Student: The target is a maleylpyruvate isomerase N-terminal domain-containing protein from Actinomycetes: MMIFGPAIDTRPLFPRERRALLDLLGSLDPRDWARPTVCPGWNVHDVVGHVLNDYLRRLSGSRDGHGGAIFVGDETLPAYLARTNEEFVRAIRQCSPQVMIELLAHLGPKLDAL

The starting antibody Fv is: VH: DVQLQESGPSLVKPSQTLSLTCSVTGDSIITGFWSWIRKFPGNRLEYMGFVSLSGKTEYNPSLKSRISITRDTSKNQYYLDLNSVTTEDTATYYCANLRQFYWGQGTLVTVSA VL: DIVLTQSPATLSVTPGNSVSLSCRASQSVEHRLHWYQQKSHESPRLLIKYADYLESGIPSRFSGSGSGTDFTLSINSVETEDFGMYFCQQLYGNLATFGGGTKLEIK

Modelled complex:
Amino acid sequence: MMIFGPAIDTRPLFPRERRALLDLLGSLDPRDWARPTVCPGWNVHDVVGHVLNDYLRRLSGSRDGHGGAIFVGDETLPAYLARTNEEFVRAIRQCSPQVMIELLAHLGPKLDAL
Amino acid sequence: DVQLQESGPSLVKPSQTLSLTCSVTGDSIITGFWSWIRKFPGNRLEYMGFVSLSGKTEYNPSLKSRISITRDTSKNQYYLDLNSVTTEDTATYYCANLRQFYWGQGTLVTVSA
Amino acid sequence: DIVLTQSPATLSVTPGNSVSLSCRASQSVEHRLHWYQQKSHESPRLLIKYADYLESGIPSRFSGSGSGTDFTLSINSVETEDFGMYFCQQLYGNLATFGGGTKLEIK
Repeated sequence: MMIFGPAIDTRPLFPRERRALLDLLGSLDPRDWARPTVCPGWNVHDVVGHVLNDYLRRLSGSRDGHGGAIFVGDETLPAYLARTNEEFVRAIRQCSPQVMIELLAHLGPKLDAL
Repeated sequence: DVQLQESGPSLVKPSQTLSLTCSVTGDSIITGFWSWIRKFPGNRLEYMGFVSLSGKTEYNPSLKSRISITRDTSKNQYYLDLNSVTTEDTATYYCANLRQFYWGQGTLVTVSA
Repeated sequence: DIVLTQSPATLSVTPGNSVSLSCRASQSVEHRLHWYQQKSHESPRLLIKYADYLESGIPSRFSGSGSGTDFTLSINSVETEDFGMYFCQQLYGNLATFGGGTKLEIK
């Protein structure tokens, strides 16, 4: 299934859904993290990395007022989001599943307080 | 460097509750599946149950009516309560995380009158 | 309940010889089978995870193979420090089970 650009609801998960997600993620073995998803080019690890990026952007931008990555050239908003999302996903591939789980668990309550 | 350390009594009388503490350092217990395992005389290992990241528990059916596993995330500890013990509960008890492969050193608990 | 059956119960071996230990599961556990060594009065030591991944710091004379229901731990050229108990352990679902163990002892 294709996920289309800025029409996606980016609100954070409710606490109950996050707890269920964390239990699911904590139960996965190494092969599960490498499985493809409906998001082309992104495996399970990449999708979780994207969720983590959303947590970071909401706290950094909405809570802290920090400016994000700059637009390059004549980049449209959809192109900007596609580029910056892909850049983060590629960068976070060096991060272990366990560290990503820890960050989601730590940051999740902070999002609830927004 | 993650360490798990069991603590509690080494001797418990029949019919009492066996209570053990696992203290975890080097990692937060909100991020894993934390379990209890015991080794009987004769080297048989038995998985007793776990508490998950969300605080959900699941127990070995053979112990279901007698076992409780709880945690205190502020102390980074989790606990075993085993009710109505008999001499057949004499074993070395381990706290462990079998998904990240962490083990405590084990503590021998003897159930004797 | 997934039963793990280990064989043989005891293996007597002269150091330098090679051995294979068997673990059979009552139903498929895919690759979610792990091997441990346990010496007297010590915690279990992970040797092989997910059937065939050698744990960091474990000598390369240890290897694992198999999937589904039949698993083998191999030790090439047994050394004196290798004597002790060996267990397989599965975690296919939420509750683990362990094999009965194989005792490796000096001949």

How does it sit?

Tutor: All structures and binding outcomes here are computed, not measured. Numbering is sequential along the heavy chain (HC) and light chain (LC). HC F33, S52, L53, S54 and R99 cover the target helix from R19 to S27, while HC T31 reaches target Q98 and E102. LC H31, R32 and Y50 meet the target's D29 to D32 stretch.

Student: HC K56 grazes target D23, and LC R32 forms salt bridges with D29 and D32. Could HC K56S with LC R32K tighten the hold?

Tutor: Yes, a tighter hold is predicted, so this mutant becomes the parent sequence. S56 still grazes D23, and K32 keeps both bridges. LC E30 gains a bridge to target R35, though it also nears the like-charged D32. That bridge may help, but neither change can be credited alone.

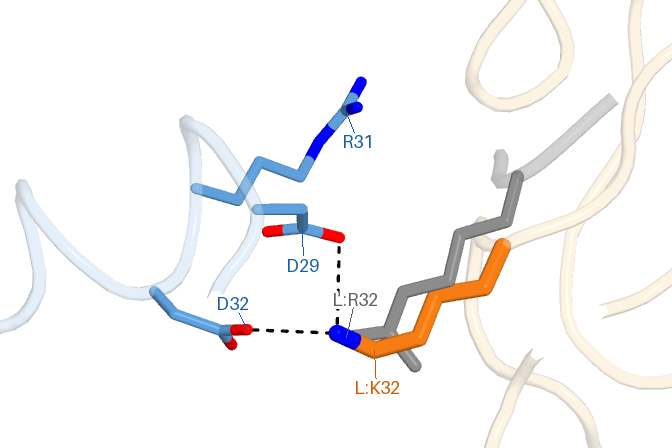
LC R32K near target D29, R31 and D32, with the old side chain gray, the new one orange and the target blue. Only one of the repeated predictions is pictured each time, with dashes for its possible hydrogen bonds; some don't hold up in repeat predictions, and the text doesn't count them.

Student: HC S52 hydrogen-bonds to target D23, and HC L53 rests against L22 and D23. What do S52V and L53S do together?

Tutor: They greatly impair predicted binding, leaving no reliable pose. Valine has no hydroxyl to offer the aspartate, and serine has little greasy surface, so either loss could matter.

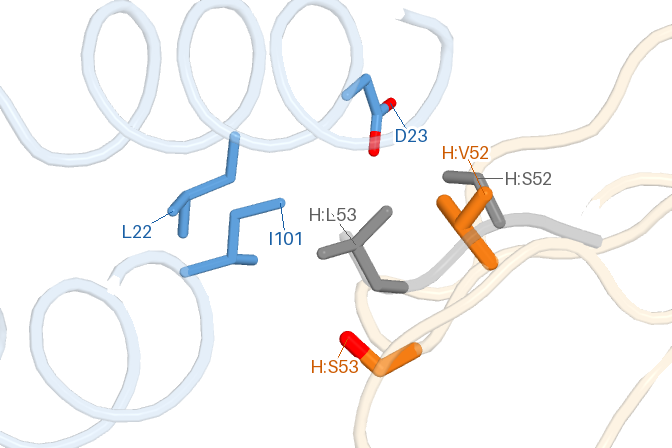
HC S52V and L53S overlaid on the parent pose, near target L22, D23 and I101.

Student: Is HC L53M with LC D52P worth synthesizing for tighter binding? Besides the leucine's packing, it alters D52's salt bridge to target R31.

Tutor: Probably not; predicted binding looks unchanged. M53 lies against target L22 and I101, P52 only brushes R31, and LC K32 loses its bridge to D29. Methionine's packing may offset the lost bridges.

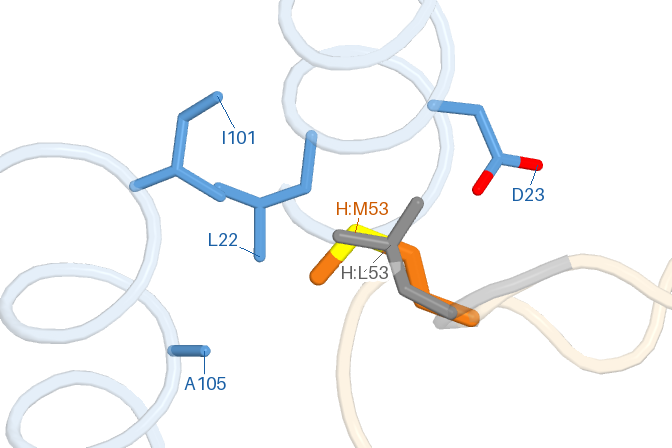
HC L53M near target L22, D23 and I101.

Student: Could HC S52N alone, replacing the serine bonded to target D23, give a tighter hold?

Tutor: No, the predicted hold is far looser, with no dependable pose. Asparagine can donate hydrogen bonds too, so the site probably needs serine's small size and geometry.

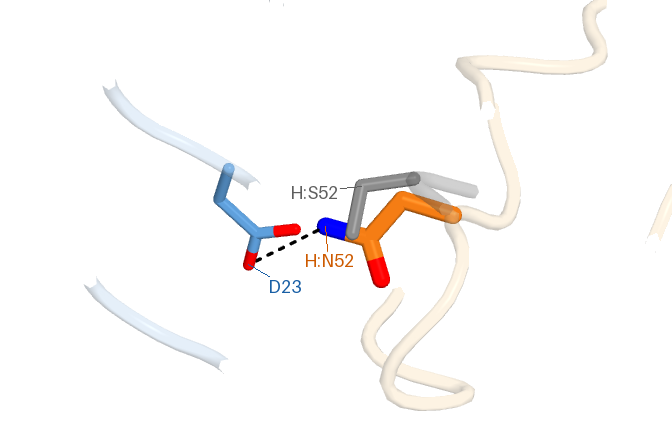
HC S52N beside target D23.

Student: HC S54 touches target R19 and bonds to D23 through both backbone and side chain. Explain what S54Y does alongside HC S52N.

Tutor: The pair severely impairs predicted binding, and the model cannot place the antibody with confidence. S52N does that alone, so we learn little about the tyrosine.

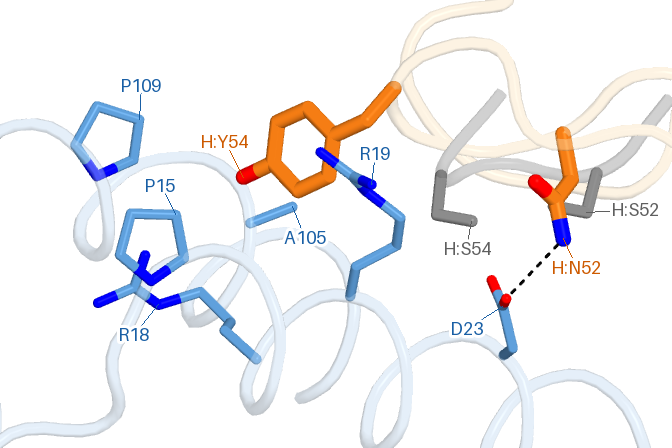
HC S52N and S54Y near target R18, R19 and D23.

Student: HC F33 lies across target D23, G26 and S27. Is F33H worth making with HC S54G, at that same D23-bonded serine?

Tutor: No, it is expected to bind far worse. H33 makes no lasting contact, G54 just skims R19, and even HC S52 loses its bond to D23. A few contacts appear elsewhere, but apparently cannot replace the grip on this helix.

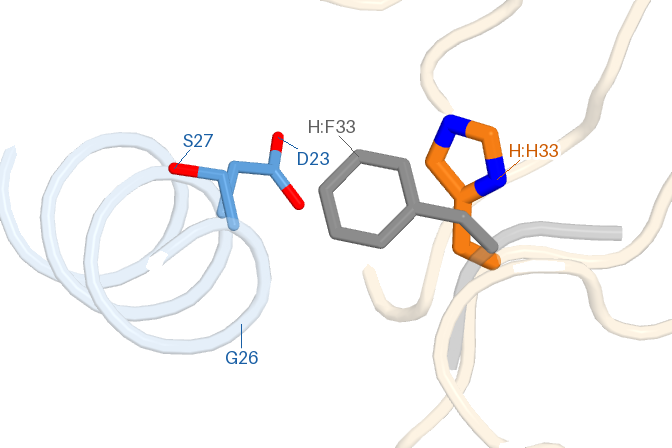
HC F33H near target D23, G26 and S27.

Student: Could HC F33Y, on that same patch, tighten the hold?

Tutor: No, the modelled hold stays similar. Tyrosine keeps all three contacts and adds a hydrogen bond to the backbone of target D23. Stripping water from the hydroxyl may cost what the bond earns.

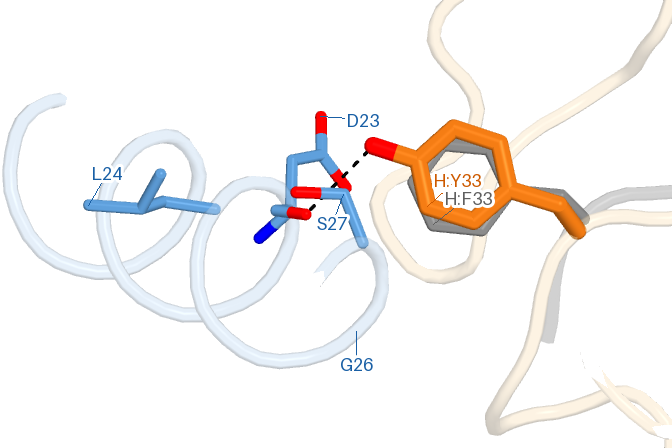
HC F33Y near target D23, G26 and S27.

Student: HC G32 has no regular contact with the target. What does G32S do?

Tutor: It leaves predicted binding essentially unchanged. Serine also stays clear of the target. HC Q100 gains a bond to target Q98, and HC L53 trades packing on D23 for a backbone bond, with no evident net benefit.

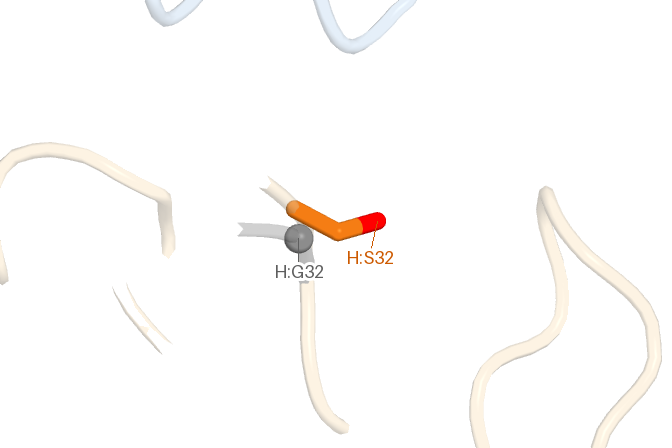
HC G32S, with no target residue close enough to show.

Student: HC R99 presses on target S27 and bonds to its backbone, while LC H31 leans on R31. Is HC R99N with LC H31D worth synthesizing?

Tutor: No, it probably binds far worse, and no trustworthy pose emerges. Asparagine may be too short to reach S27, and aspartate could be repelled by target D29 and D32.

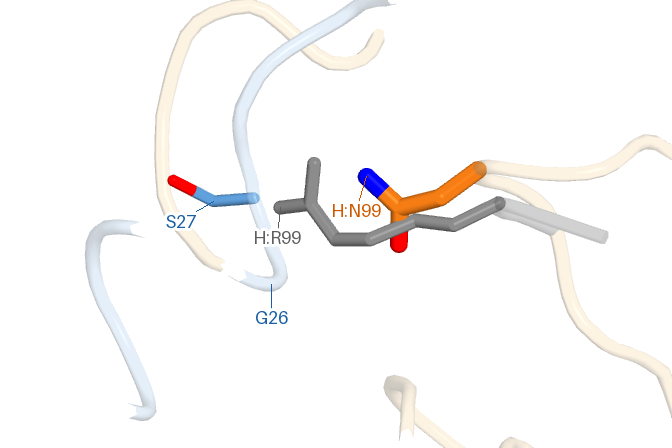
HC R99N near target G26 and S27.

Student: HC Q100 makes no consistent contact in the parent sequence. Could Q100K give a tighter hold?

Tutor: Yes, the computed hold is tighter, and K100 joins the parent sequence. It touches target Q98 only lightly. LC H31 gains a hydrogen bond to D29, while HC T31 loses one to Q98. Positive charge may suit this largely acidic surface, but the contacts don't settle the cause.

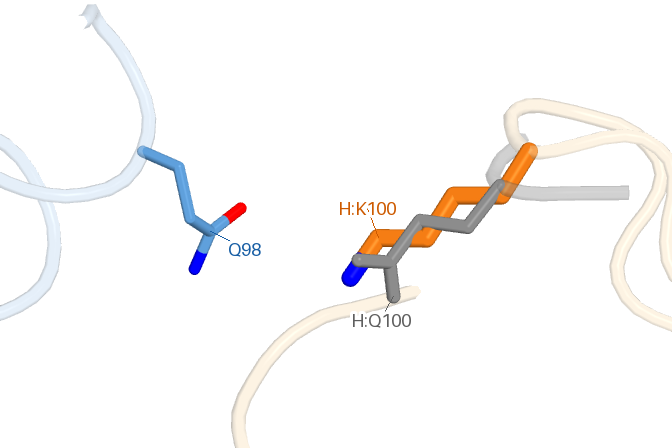
HC Q100K beside target Q98.

Student: LC E55 sits off the interface. Explain what E55D does.

Tutor: Predicted binding stays about the same. Aspartate keeps the charge and likewise makes no stable contact, so the target probably sees little difference.

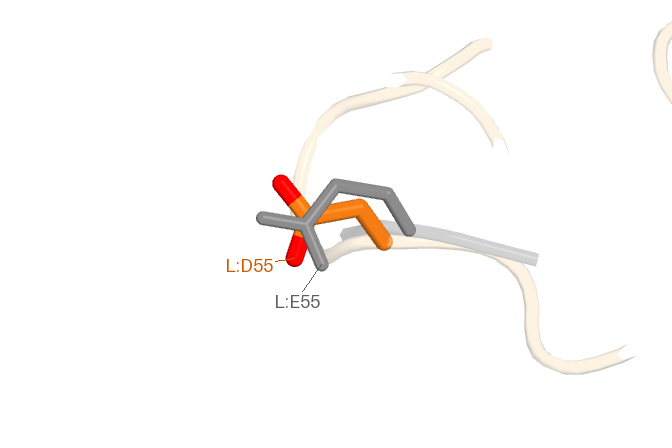
LC E55D, with no target residue in range.

Student: Is HC R99N with LC K32I worth making? The arginine holds target S27, and the lysine bridges D29 and D32.

Tutor: No, binding is predicted to be much weaker, without a credible pose. Isoleucine cannot form salt bridges, but both mutants carrying R99N lose their pose, so K32I's share is unclear.

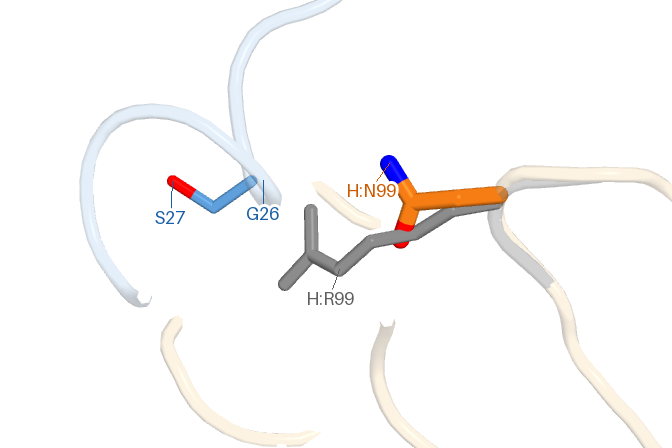
HC R99N overlaid on the parent pose, near target G26 and S27.

Student: HC K100 brushes target Q98, and LC E30 bridges R35 while sitting near D32. Could HC K100R with LC E30S tighten the hold?

Tutor: No, a looser hold is expected. R100 settles against Q98, but S30 loses contact. Two of the parent sequence's hydrogen bonds also go, HC S56 to D23 and LC H31 to D29. Losing these and the R35 bridge may outweigh any relief from repulsion.

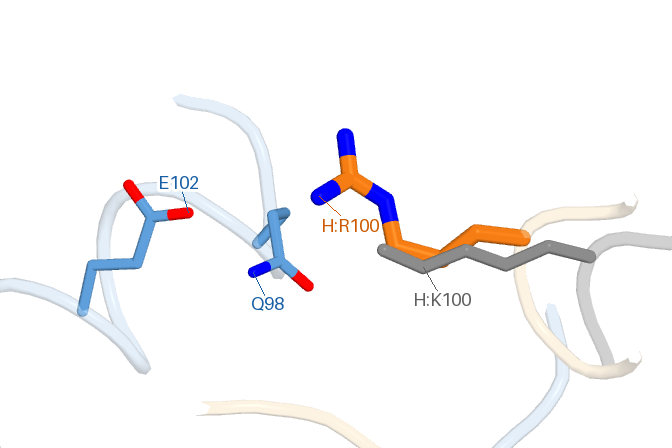
HC K100R near target Q98 and E102.

Student: LC H31 bonds to target D29 and touches R31, which LC D52 bridges. What do H31F and D52Q do together?

Tutor: They impair predicted binding. Neither new residue keeps a contact, and LC E30 loses its bridge to R35. This charged patch seems to prefer polar, complementary partners.

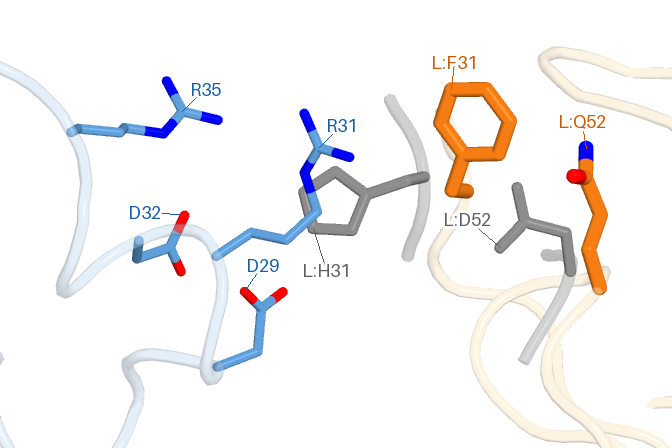
LC H31F and D52Q near target D29, R31, D32 and R35.

Student: LC Y50 rests on target D29 and P30. Is Y50H worth synthesizing with HC F33N, which replaces the ring over G26?

Tutor: No, it probably binds far worse. H50 retains both contacts, whereas N33 comes away from the helix, making it the likelier cause. Glycine has no side chain, so target G26 probably leaves a flat spot that suits a broad ring.

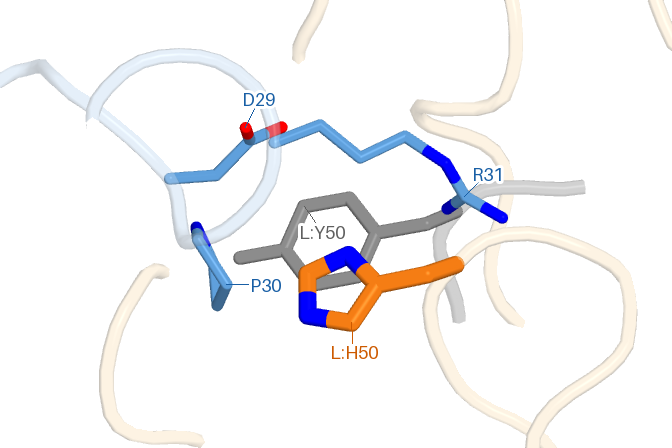
LC Y50H near target D29, P30 and R31.

Student: HC F33 and R99 both contact target S27. Could F33Y with R99Q give a tighter hold?

Tutor: No, the modelled hold is far looser. Y33 now engages only D23, Q99 just skims G26 and S27, and the HC S56 and LC H31 hydrogen bonds disappear. Since F33Y alone is neutral in an earlier parent sequence, losing arginine's reach or charge is the likely cause.

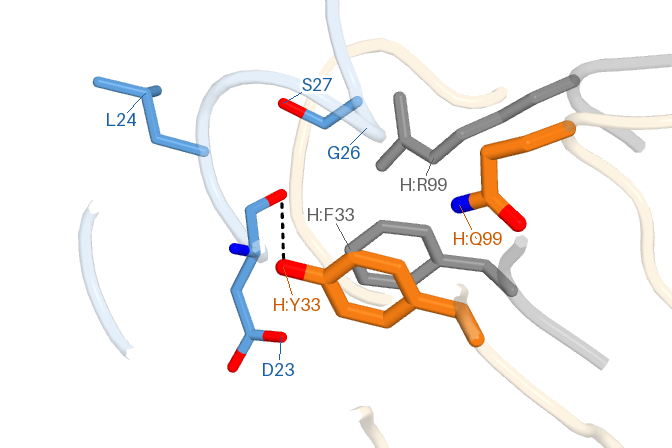
HC F33Y and R99Q near target D23, G26 and S27.

Student: Neither HC I30 nor LC L91 touches the target steadily. Explain what HC I30T with LC L91Q does.

Tutor: It enhances predicted binding, and both changes enter the parent sequence. Neither new residue makes a steady contact, so the contacts don't explain the gain.

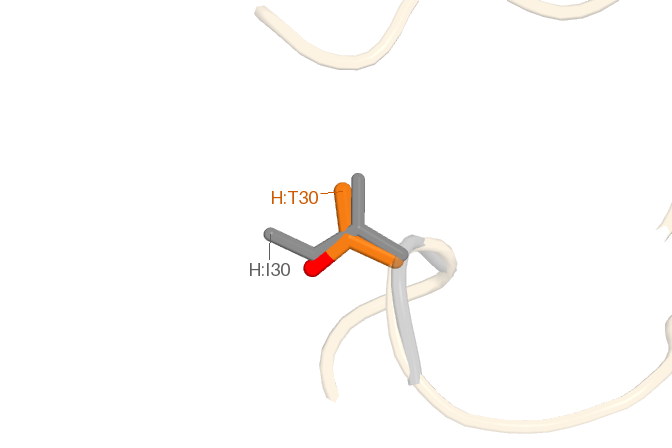
HC I30T, with no target residue near enough to show.

Student: HC F33 spans target D23, G26 and S27, while LC D52 now only grazes R31. Is HC F33I with LC D52Q worth making?

Tutor: No, weaker binding is predicted. Q52 still grazes R31, and LC K32 adds packing on D29, but I33 reaches only S27. Being hydrophobic seems insufficient without the ring's breadth.

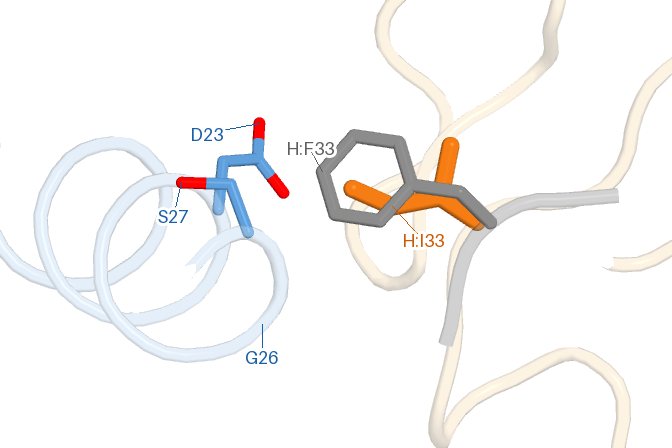
HC F33I near target D23, G26 and S27.

Student: Which design is best overall, and what does this target want?

Tutor: The best carries HC I30T, K56S and Q100K with LC R32K and L91Q. It has a confident pose and is predicted to bind far better than the start: VH: DVQLQESGPSLVKPSQTLSLTCSVTGDSITTGFWSWIRKFPGNRLEYMGFVSLSGSTEYNPSLKSRISITRDTSKNQYYLDLNSVTTEDTATYYCANLRKFYWGQGTLVTVSA VL: DIVLTQSPATLSVTPGNSVSLSCRASQSVEHKLHWYQQKSHESPRLLIKYADYLESGIPSRFSGSGSGTDFTLSINSVETEDFGMYFCQQQYGNLATFGGGTKLEIK

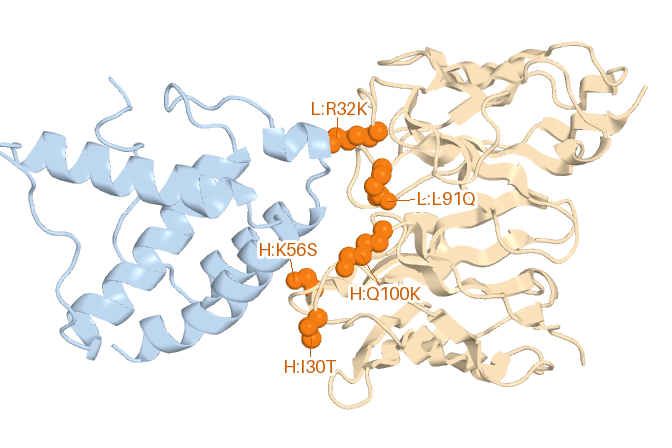
The final complex, with the target pale blue, the binder pale orange and the changed side chains as orange spheres.

The predictions favor small hydroxyl side chains around target D23, where HC S52, S54 and S56 all end up hydrogen-bonded. They favor leucine or methionine at HC 53 against L22, phenylalanine or tyrosine at HC 33 over G26, and arginine at HC 99 against S27. Lysine at HC 100 helps, and finally bonds to Q98.

On the light chain, they favor matching the target's charges: LC K32 with D29 and D32, LC E30 with R35, and polar LC H31 beside R31, while LC Y50 covers D29 and P30.

They argue against enlarging HC S52, putting smaller side chains at HC 33, shortening HC R99, or stripping the light chain's polar contacts. Only the first has support from a single change; the others are inferred from paired changes.